Designing a minibinder for a Gilvimarinus response regulator

A phenylalanine stands out on the surface of this target, a response regulator from Gilvimarinus, beside a helix bearing leucines and acidic residues. The binder is a helical miniprotein of 67 residues. Every structure and effect described here is computed, not measured.

Target sequence: MMSKETILLVEDNADDAELALLSLKHISGDYHIQLVTDGEQALEYLYAQGRYASRPIEQKPALVLLDINLPHGNGLSVLQRMRASAEHHQTPVLILTTSDELTDLVQTRQLGANSYLQKTVDFRHFTSRLHQELNHWLARAS

Starting binder: LREFVREIRRRARETTSPLEAKLYLDFADWAEEFADEQERRGIPVSDEELDWYKRLFDANLRFVRRQ

Structure prediction before any mutation:
Amino acid sequence: MMSKETILLVEDNADDAELALLSLKHISGDYHIQLVTDGEQALEYLYAQGRYASRPIEQKPALVLLDINLPHGNGLSVLQRMRASAEHHQTPVLILTTSDELTDLVQTRQLGANSYLQKTVDFRHFTSRLHQELNHWLARAS
Amino acid sequence: LREFVREIRRRARETTSPLEAKLYLDFADWAEEFADEQERRGIPVSDEELDWYKRLFDANLRFVRRQ
Repeated sequence: MMSKETILLVEDNADDAELALLSLKHISGDYHIQLVTDGEQALEYLYAQGRYASRPIEQKPALVLLDINLPHGNGLSVLQRMRASAEHHQTPVLILTTSDELTDLVQTRQLGANSYLQKTVDFRHFTSRLHQELNHWLARAS
Repeated sequence: LREFVREIRRRARETTSPLEAKLYLDFADWAEEFADEQERRGIPVSDEELDWYKRLFDANLRFVRRQ
């Protein structure tokens, strides 16, 4: 039986994290979802260090949902670090943002993000986009 | 689930917030579509599914209220 793929959710706002977790419930397939609340925890989980040093290899993230508005402004640093490393230089990263500003979207693309998901009041659109992006990027990772 | 949909539509009529009213009506329509589909298929809506709809609604309402 195939192990569930792991999605790393990086989100410091508890309400936004709950919304994402609930939206993921309706996505086809079973996923193990790991929540971390800042960039330091994200890096520890990605590289099995610190509080996550015992993370099993089968729980290595196949995809990252990354809110760039993290404490200490380090969300983009997580992406930059991943793209500089051999281990995660191709791991899919989907940016979570409330922004629809073109410059923000261009910046995340230039840093190597695969796509973005706008956090919006249109919950049907958000859930549909989340489903589409996960199916697309997780199918490629297998 | 239909009782929940009726309550949401009642809230839509009572609110003065356009964003909340839109959420209430859009969510009610979406949940009713699911209820209609399950009735057509003869599949009852489970307590777990109902709880999920209620939690998802509450999470979306909290997001809307921050806007």

At the start, the binder's L23, F27, W30 and N60 gather around that phenylalanine, target F123. The binder's third helix runs across target L19 and L22 and offers arginines to target D15, D16 and E18. Each variant is compared with the parent sequence, the best design up to that point, and all changes are in the binder.

I need a binder at least as good as the parent sequence. Does the variant with L23V, E48Q and R66Q clear that bar?

Prediction: No, it falls far short. In the parent, L23 rests against target F123, E48 grazes target K25, and R66 forms salt bridges with target D15 and D16. The variant shortens the first and neutralises the others, and it cannot be placed reliably on the target. This result does not separate their effects.

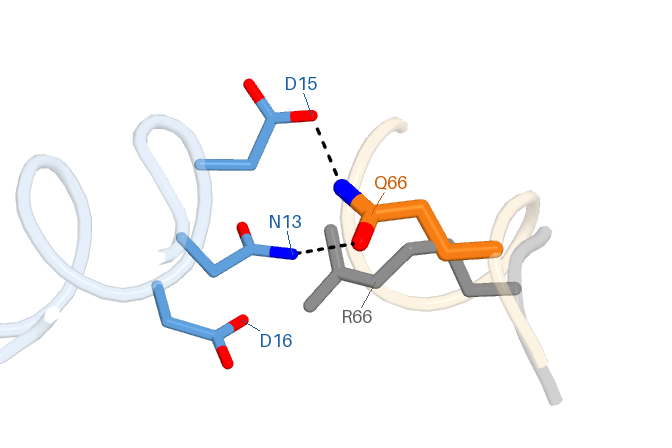
R66Q is shown near target N13, D15 and D16, with the old side chain in gray, the new one in orange and target residues in blue. The close-ups each come from a single predicted structure, whose polar contacts are dashed; the description keeps to bonds found in a majority of the models.

Is binding to the target preserved in the N60P variant?

Prediction: No, it is greatly reduced. N60 meets target F123 from within the third helix. Proline lacks the backbone hydrogen that a helix needs, so distortion may explain why no convincing complex emerges.

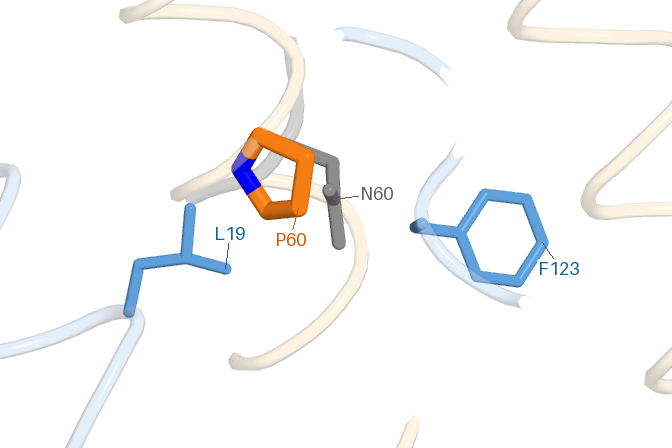
N60P is laid onto the parent's pose, beside target L19 and F123.

What effect does D26F have on affinity?

Prediction: Affinity decreases sharply. D26, in the second helix, only brushes target F123, yet with phenylalanine here the binder has no clear placement. So light a contact does not explain the loss.

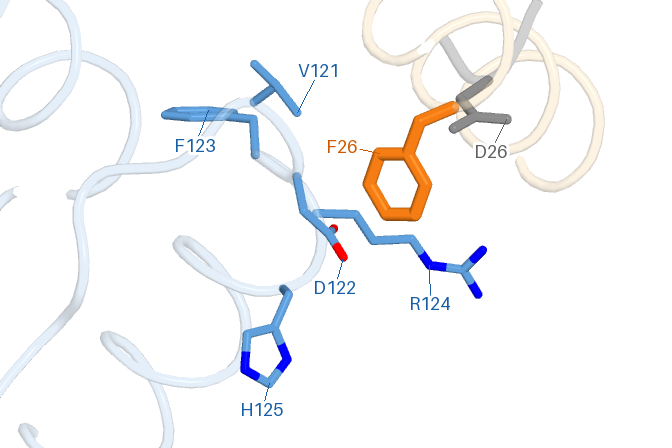
D26F is shown with target residues V121 to H125.

Before I order D26S, F27L and W30H together, do they hurt binding?

Prediction: Yes, binding suffers badly. The parent's F27 and W30 lie against target F123, with D26 at the fringe, and W30 also meets target R124. The variant's position is uncertain. Smaller side chains may cover this patch poorly, but no single change can be blamed.

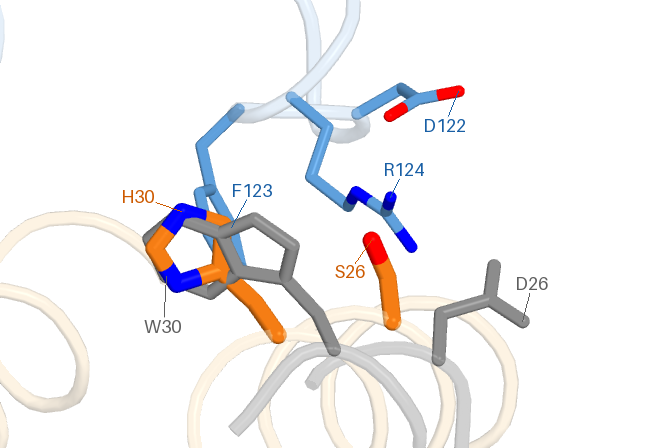
W30H and D26S appear with target D122, F123 and R124.

Does R62K make this a better binder?

Prediction: No, it is about the same. In the third helix, R62 pairs with target D15 and E18, whereas lysine pairs only with D15. Binder W52 also loses its packing against target K25. Neither lost contact seems essential, and the parent sequence stays.

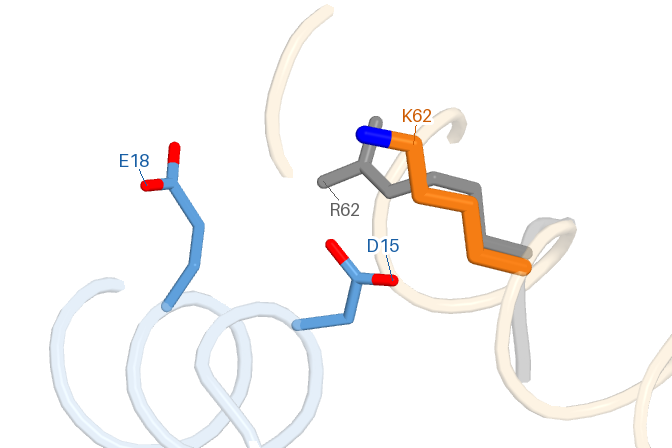
R62K is shown with target D15 and E18.

How does binding fare with R66Q alone?

Prediction: Binding is impaired. Near the end of the third helix, neutral glutamine cannot replace the salt bridges to target D15 and D16, and the binding mode becomes unclear. This suggests that the acidic patch favors a positive partner.

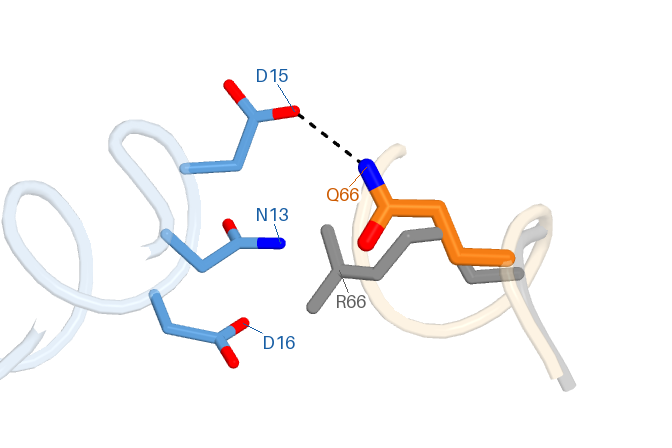
R66Q appears beside target N13, D15 and D16.

Is the variant with R55Y, L56M and R66V at least as good as the parent sequence?

Prediction: No, it is far worse. The parent's R55 pairs with target E18 and leans on target L22, while L56 skims target L19, L22 and S23. No dependable complex is found. Removing the charges of both R55 and R66 is a plausible cause, though L56M may contribute.

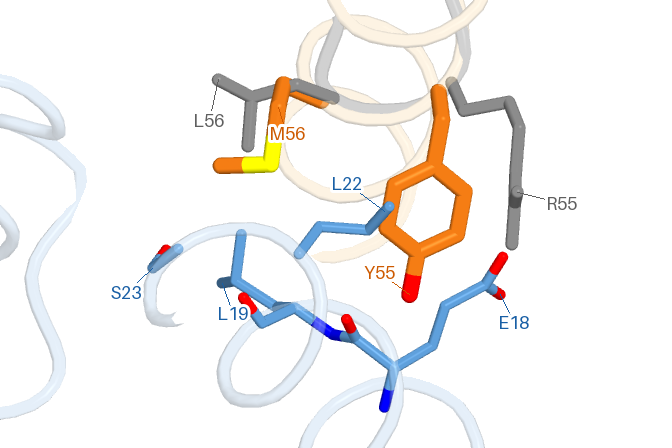
R55Y and L56M are overlaid on the parent's pose, with target E18, L19, L22 and S23.

Is binding preserved with D26R?

Prediction: No, it is much reduced. A light touch on target F123 gives way to an unresolved interface. Since phenylalanine also fares badly here, binder position 26 may tolerate bulk poorly or benefit from its negative charge.

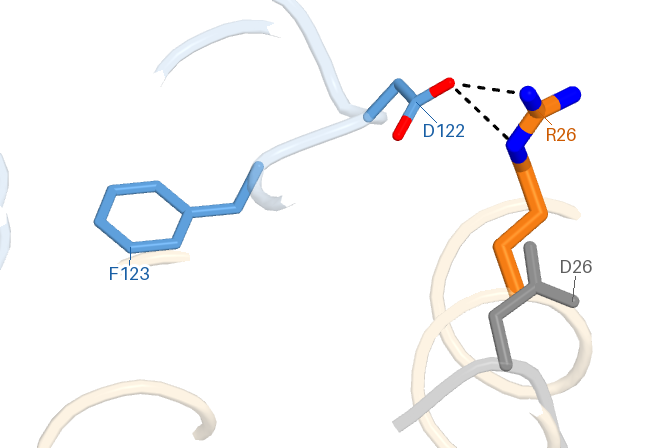
D26R is drawn with target D122 and F123.

How does W30Y affect affinity?

Prediction: Affinity increases. Tyrosine lies against target F123 and R124, just as tryptophan does. Its smaller ring may fit more comfortably, although the contacts do not reveal why it is preferred. W30Y joins the parent sequence.

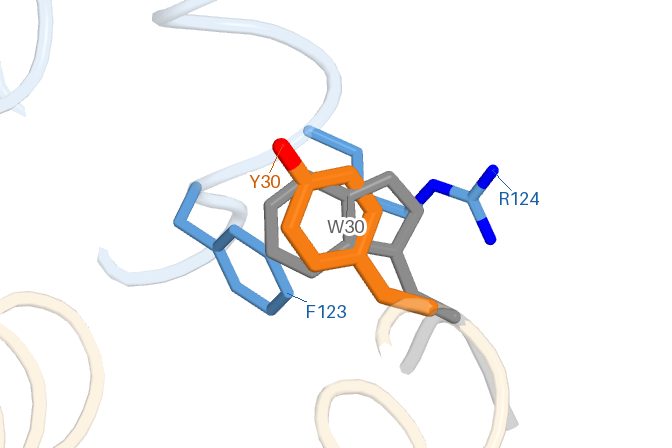
W30Y is shown beside target F123 and R124.

Before Y30F, E33Y and N60T go on the order sheet, does the combination hurt binding?

Prediction: Yes, severely. It removes the hydroxyl of Y30, the charge that pairs E33 with target R124, and the amide of N60 beside target F123. With no trustworthy arrangement to inspect, any of these could be responsible.

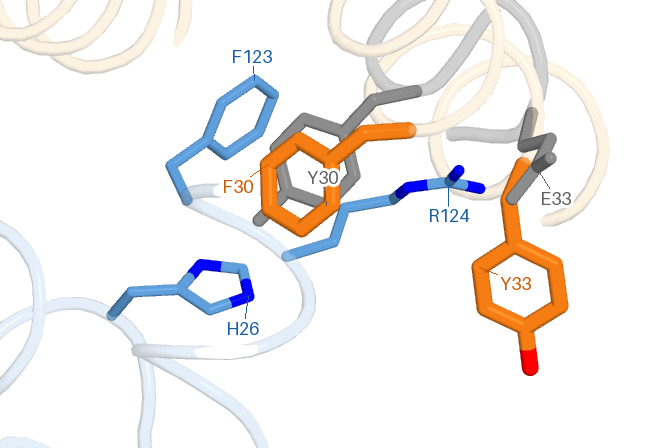
Y30F and E33Y appear with target H26, F123 and R124.

Do R55K, L56F and R62K make a better binder?

Prediction: Yes, they do. Where L56 hardly reaches the target, F56 settles against target L19 and F123. K55 keeps contact with target L22 but gives up the salt bridge to target E18, and K62 retains the one to target D15. Binder W52 and F63 gain packing against target L22 and L19, respectively. Fuller hydrophobic coverage is a reasonable explanation, but L56F is not tested alone. All three changes are carried forward.

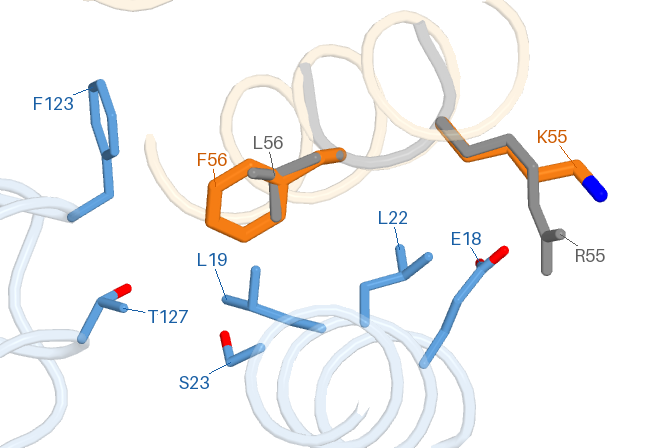
L56F and R55K are drawn with target E18, L19, L22, S23, F123 and T127.

What is the binding outcome of F27L?

Prediction: Binding is impaired. Leucine still contacts target F123, and binder D26 now presses on it too. The loss suggests that an aromatic ring complements this target ring better than a smaller, branched side chain does.

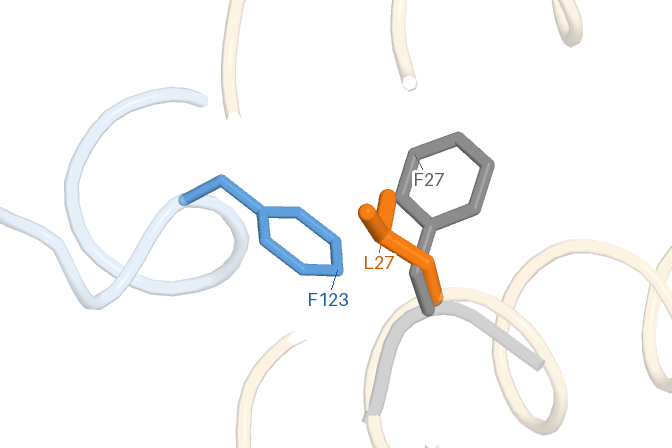
F27L is shown next to target F123.

Does W52E clear the bar set by the parent sequence?

Prediction: Yes, and surpasses it. W52, in the third helix, lies against target L22 and H26 and hydrogen bonds to the backbone of that leucine. Glutamate trades these contacts for a salt bridge with target K25. Meanwhile, binder Y53 reaches target H26, and binder F56 extends to target L22 and H26. The gain may come from adding a charge pair while neighbors take over the packing. W52E is kept.

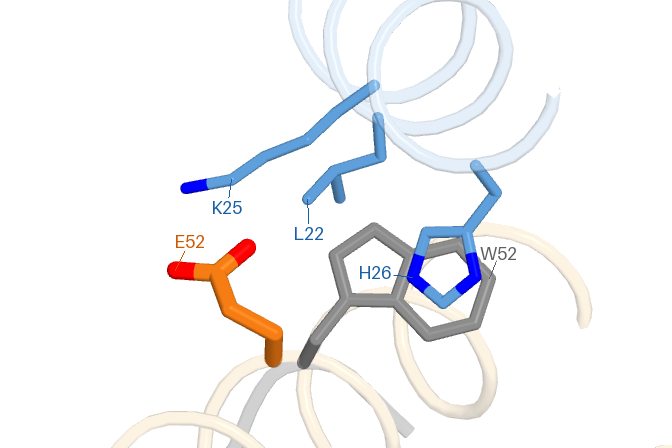
W52E appears with target L22, K25 and H26.

Is binding preserved with D29G, K55Q and A59I?

Prediction: No, it drops steeply. In the parent, D29 grazes target R124, K55 meets target L22, and A59 sits against target L19. The variant has no well-defined placement. Glycine may loosen the second helix and isoleucine may crowd the interface, but neither effect is isolated.

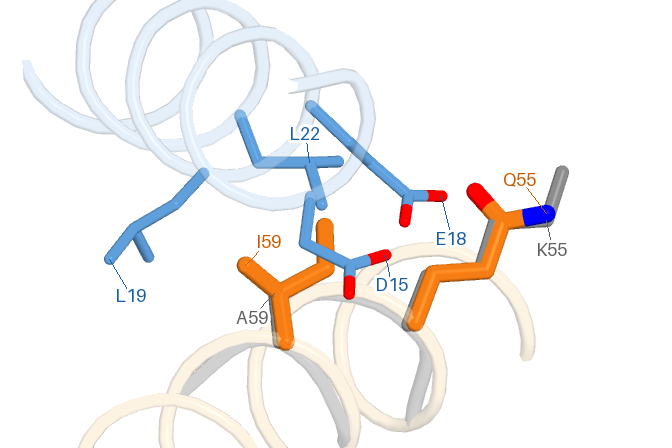
A59I and K55Q are laid onto the parent's pose, with target D15, E18, L19 and L22.

What does L25R do to affinity?

Prediction: There is no discernible effect. Neither side chain makes lasting contact with the target from this spot in the second helix, which probably explains the tolerance. The change is not kept.

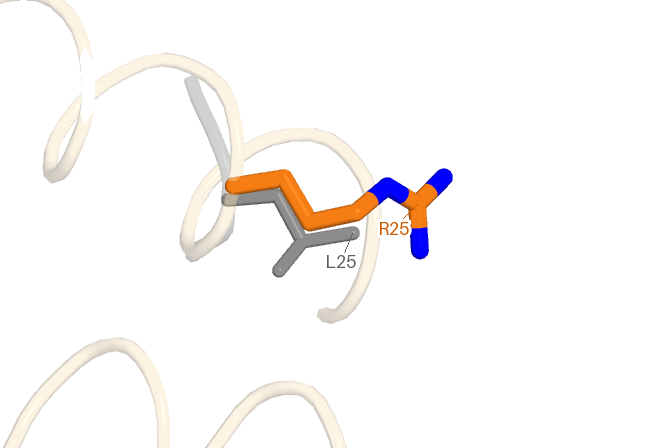
L25R is shown with no target residue close enough to draw.

Before I order F27D, does it hurt binding?

Prediction: Yes, binding suffers greatly. A short, charged side chain replaces the ring against target F123, and no reliable complex results. Together with F27L, this points to a need for a large hydrophobic surface here.

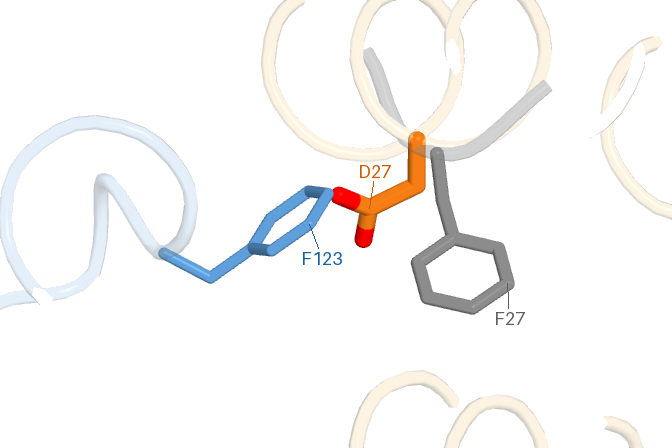
F27D is overlaid on the parent's pose, beside target F123.

Does L23F make this a better binder?

Prediction: No, it is essentially no different. Either side chain reaches target F123 from the second helix, and binder N60 gains contact with target L19. The extra bulk seems to fit without helping, so the parent keeps L23.

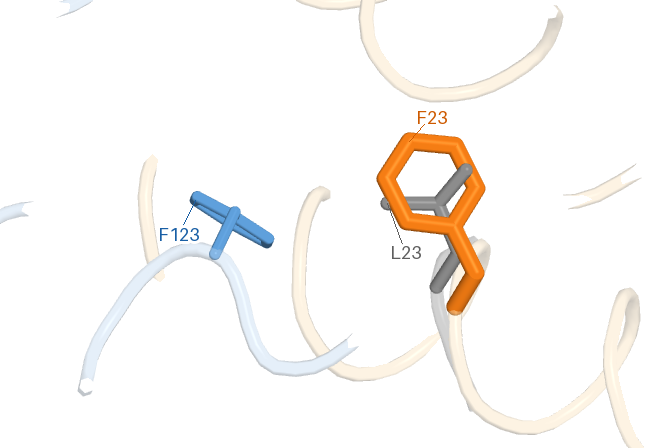
L23F is drawn with target F123.

How does binding turn out with Y30Q?

Prediction: Binding is strongly impaired. In the current parent, Y30 lies against target F123 and R124 and also hydrogen bonds to target H26. With glutamine the binder's placement is doubtful. An amide can form hydrogen bonds but probably cannot replace the broad face of tyrosine or tryptophan.

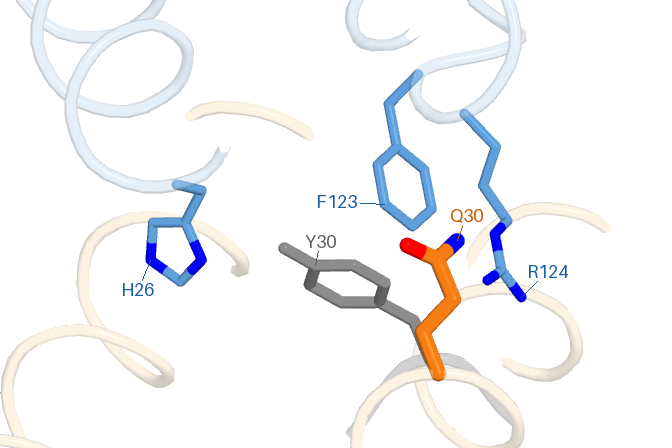
Y30Q is laid onto the parent's pose, with target H26, F123 and R124.

Is the A59V variant at least as good as the parent sequence?

Prediction: No, it falls short. Alanine contacts target L19, while valine also reaches target E18 and L22, and binder K55 loses its contact with target L22. Valine may be crowding a close fit, so touching more of the target need not help.

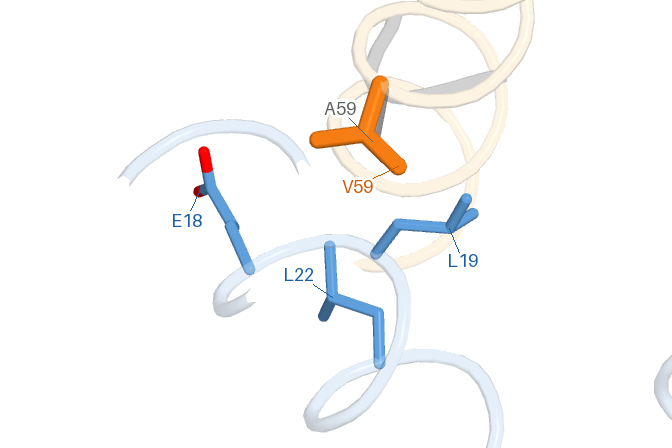
A59V appears with target E18, L19 and L22.

The best design overall carries W30Y, W52E, R55K, L56F and R62K, and is predicted to be a far better binder than the start.

Final binder: LREFVREIRRRARETTSPLEAKLYLDFADYAEEFADEQERRGIPVSDEELDEYKKFFDANLKFVRRQ

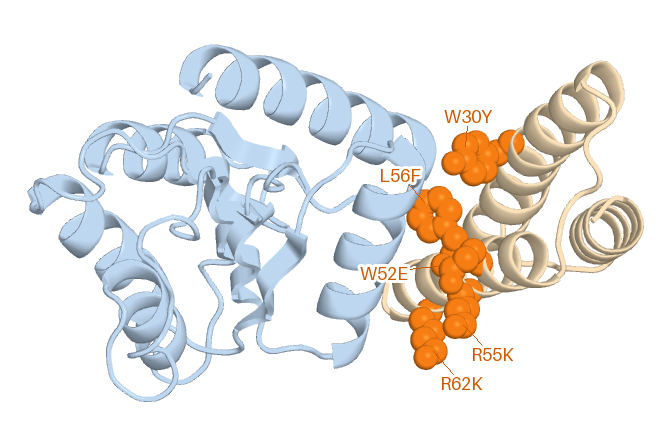
The final complex is shown with the target in pale blue, the binder in pale orange and the side chains that differ from the start as orange spheres.

What does this target want from a binder? The predictions favor aromatic side chains around target F123, with phenylalanine at binder position 27 and tyrosine at 30, supported by leucine or phenylalanine at 23. In the best design, binder F56 links that patch to target L19 and L22, although it arrives with other changes. Binder F63 and V64 cover target V121 but are never varied.

Around this core, the predictions favor complementary charges: glutamate at binder position 52 for target K25, lysine or arginine at 62 for target D15, and arginine at 66 for target D16. Binder E33 pairs with target R124, though its value is not tested alone. They also favor keeping the binder's small A59 and its D26, even though the latter lies near the like charge of target D122. They disfavor a bulky replacement at binder position 26, loss of the ring at 27 or 30, proline at 60 and a neutral side chain at 66.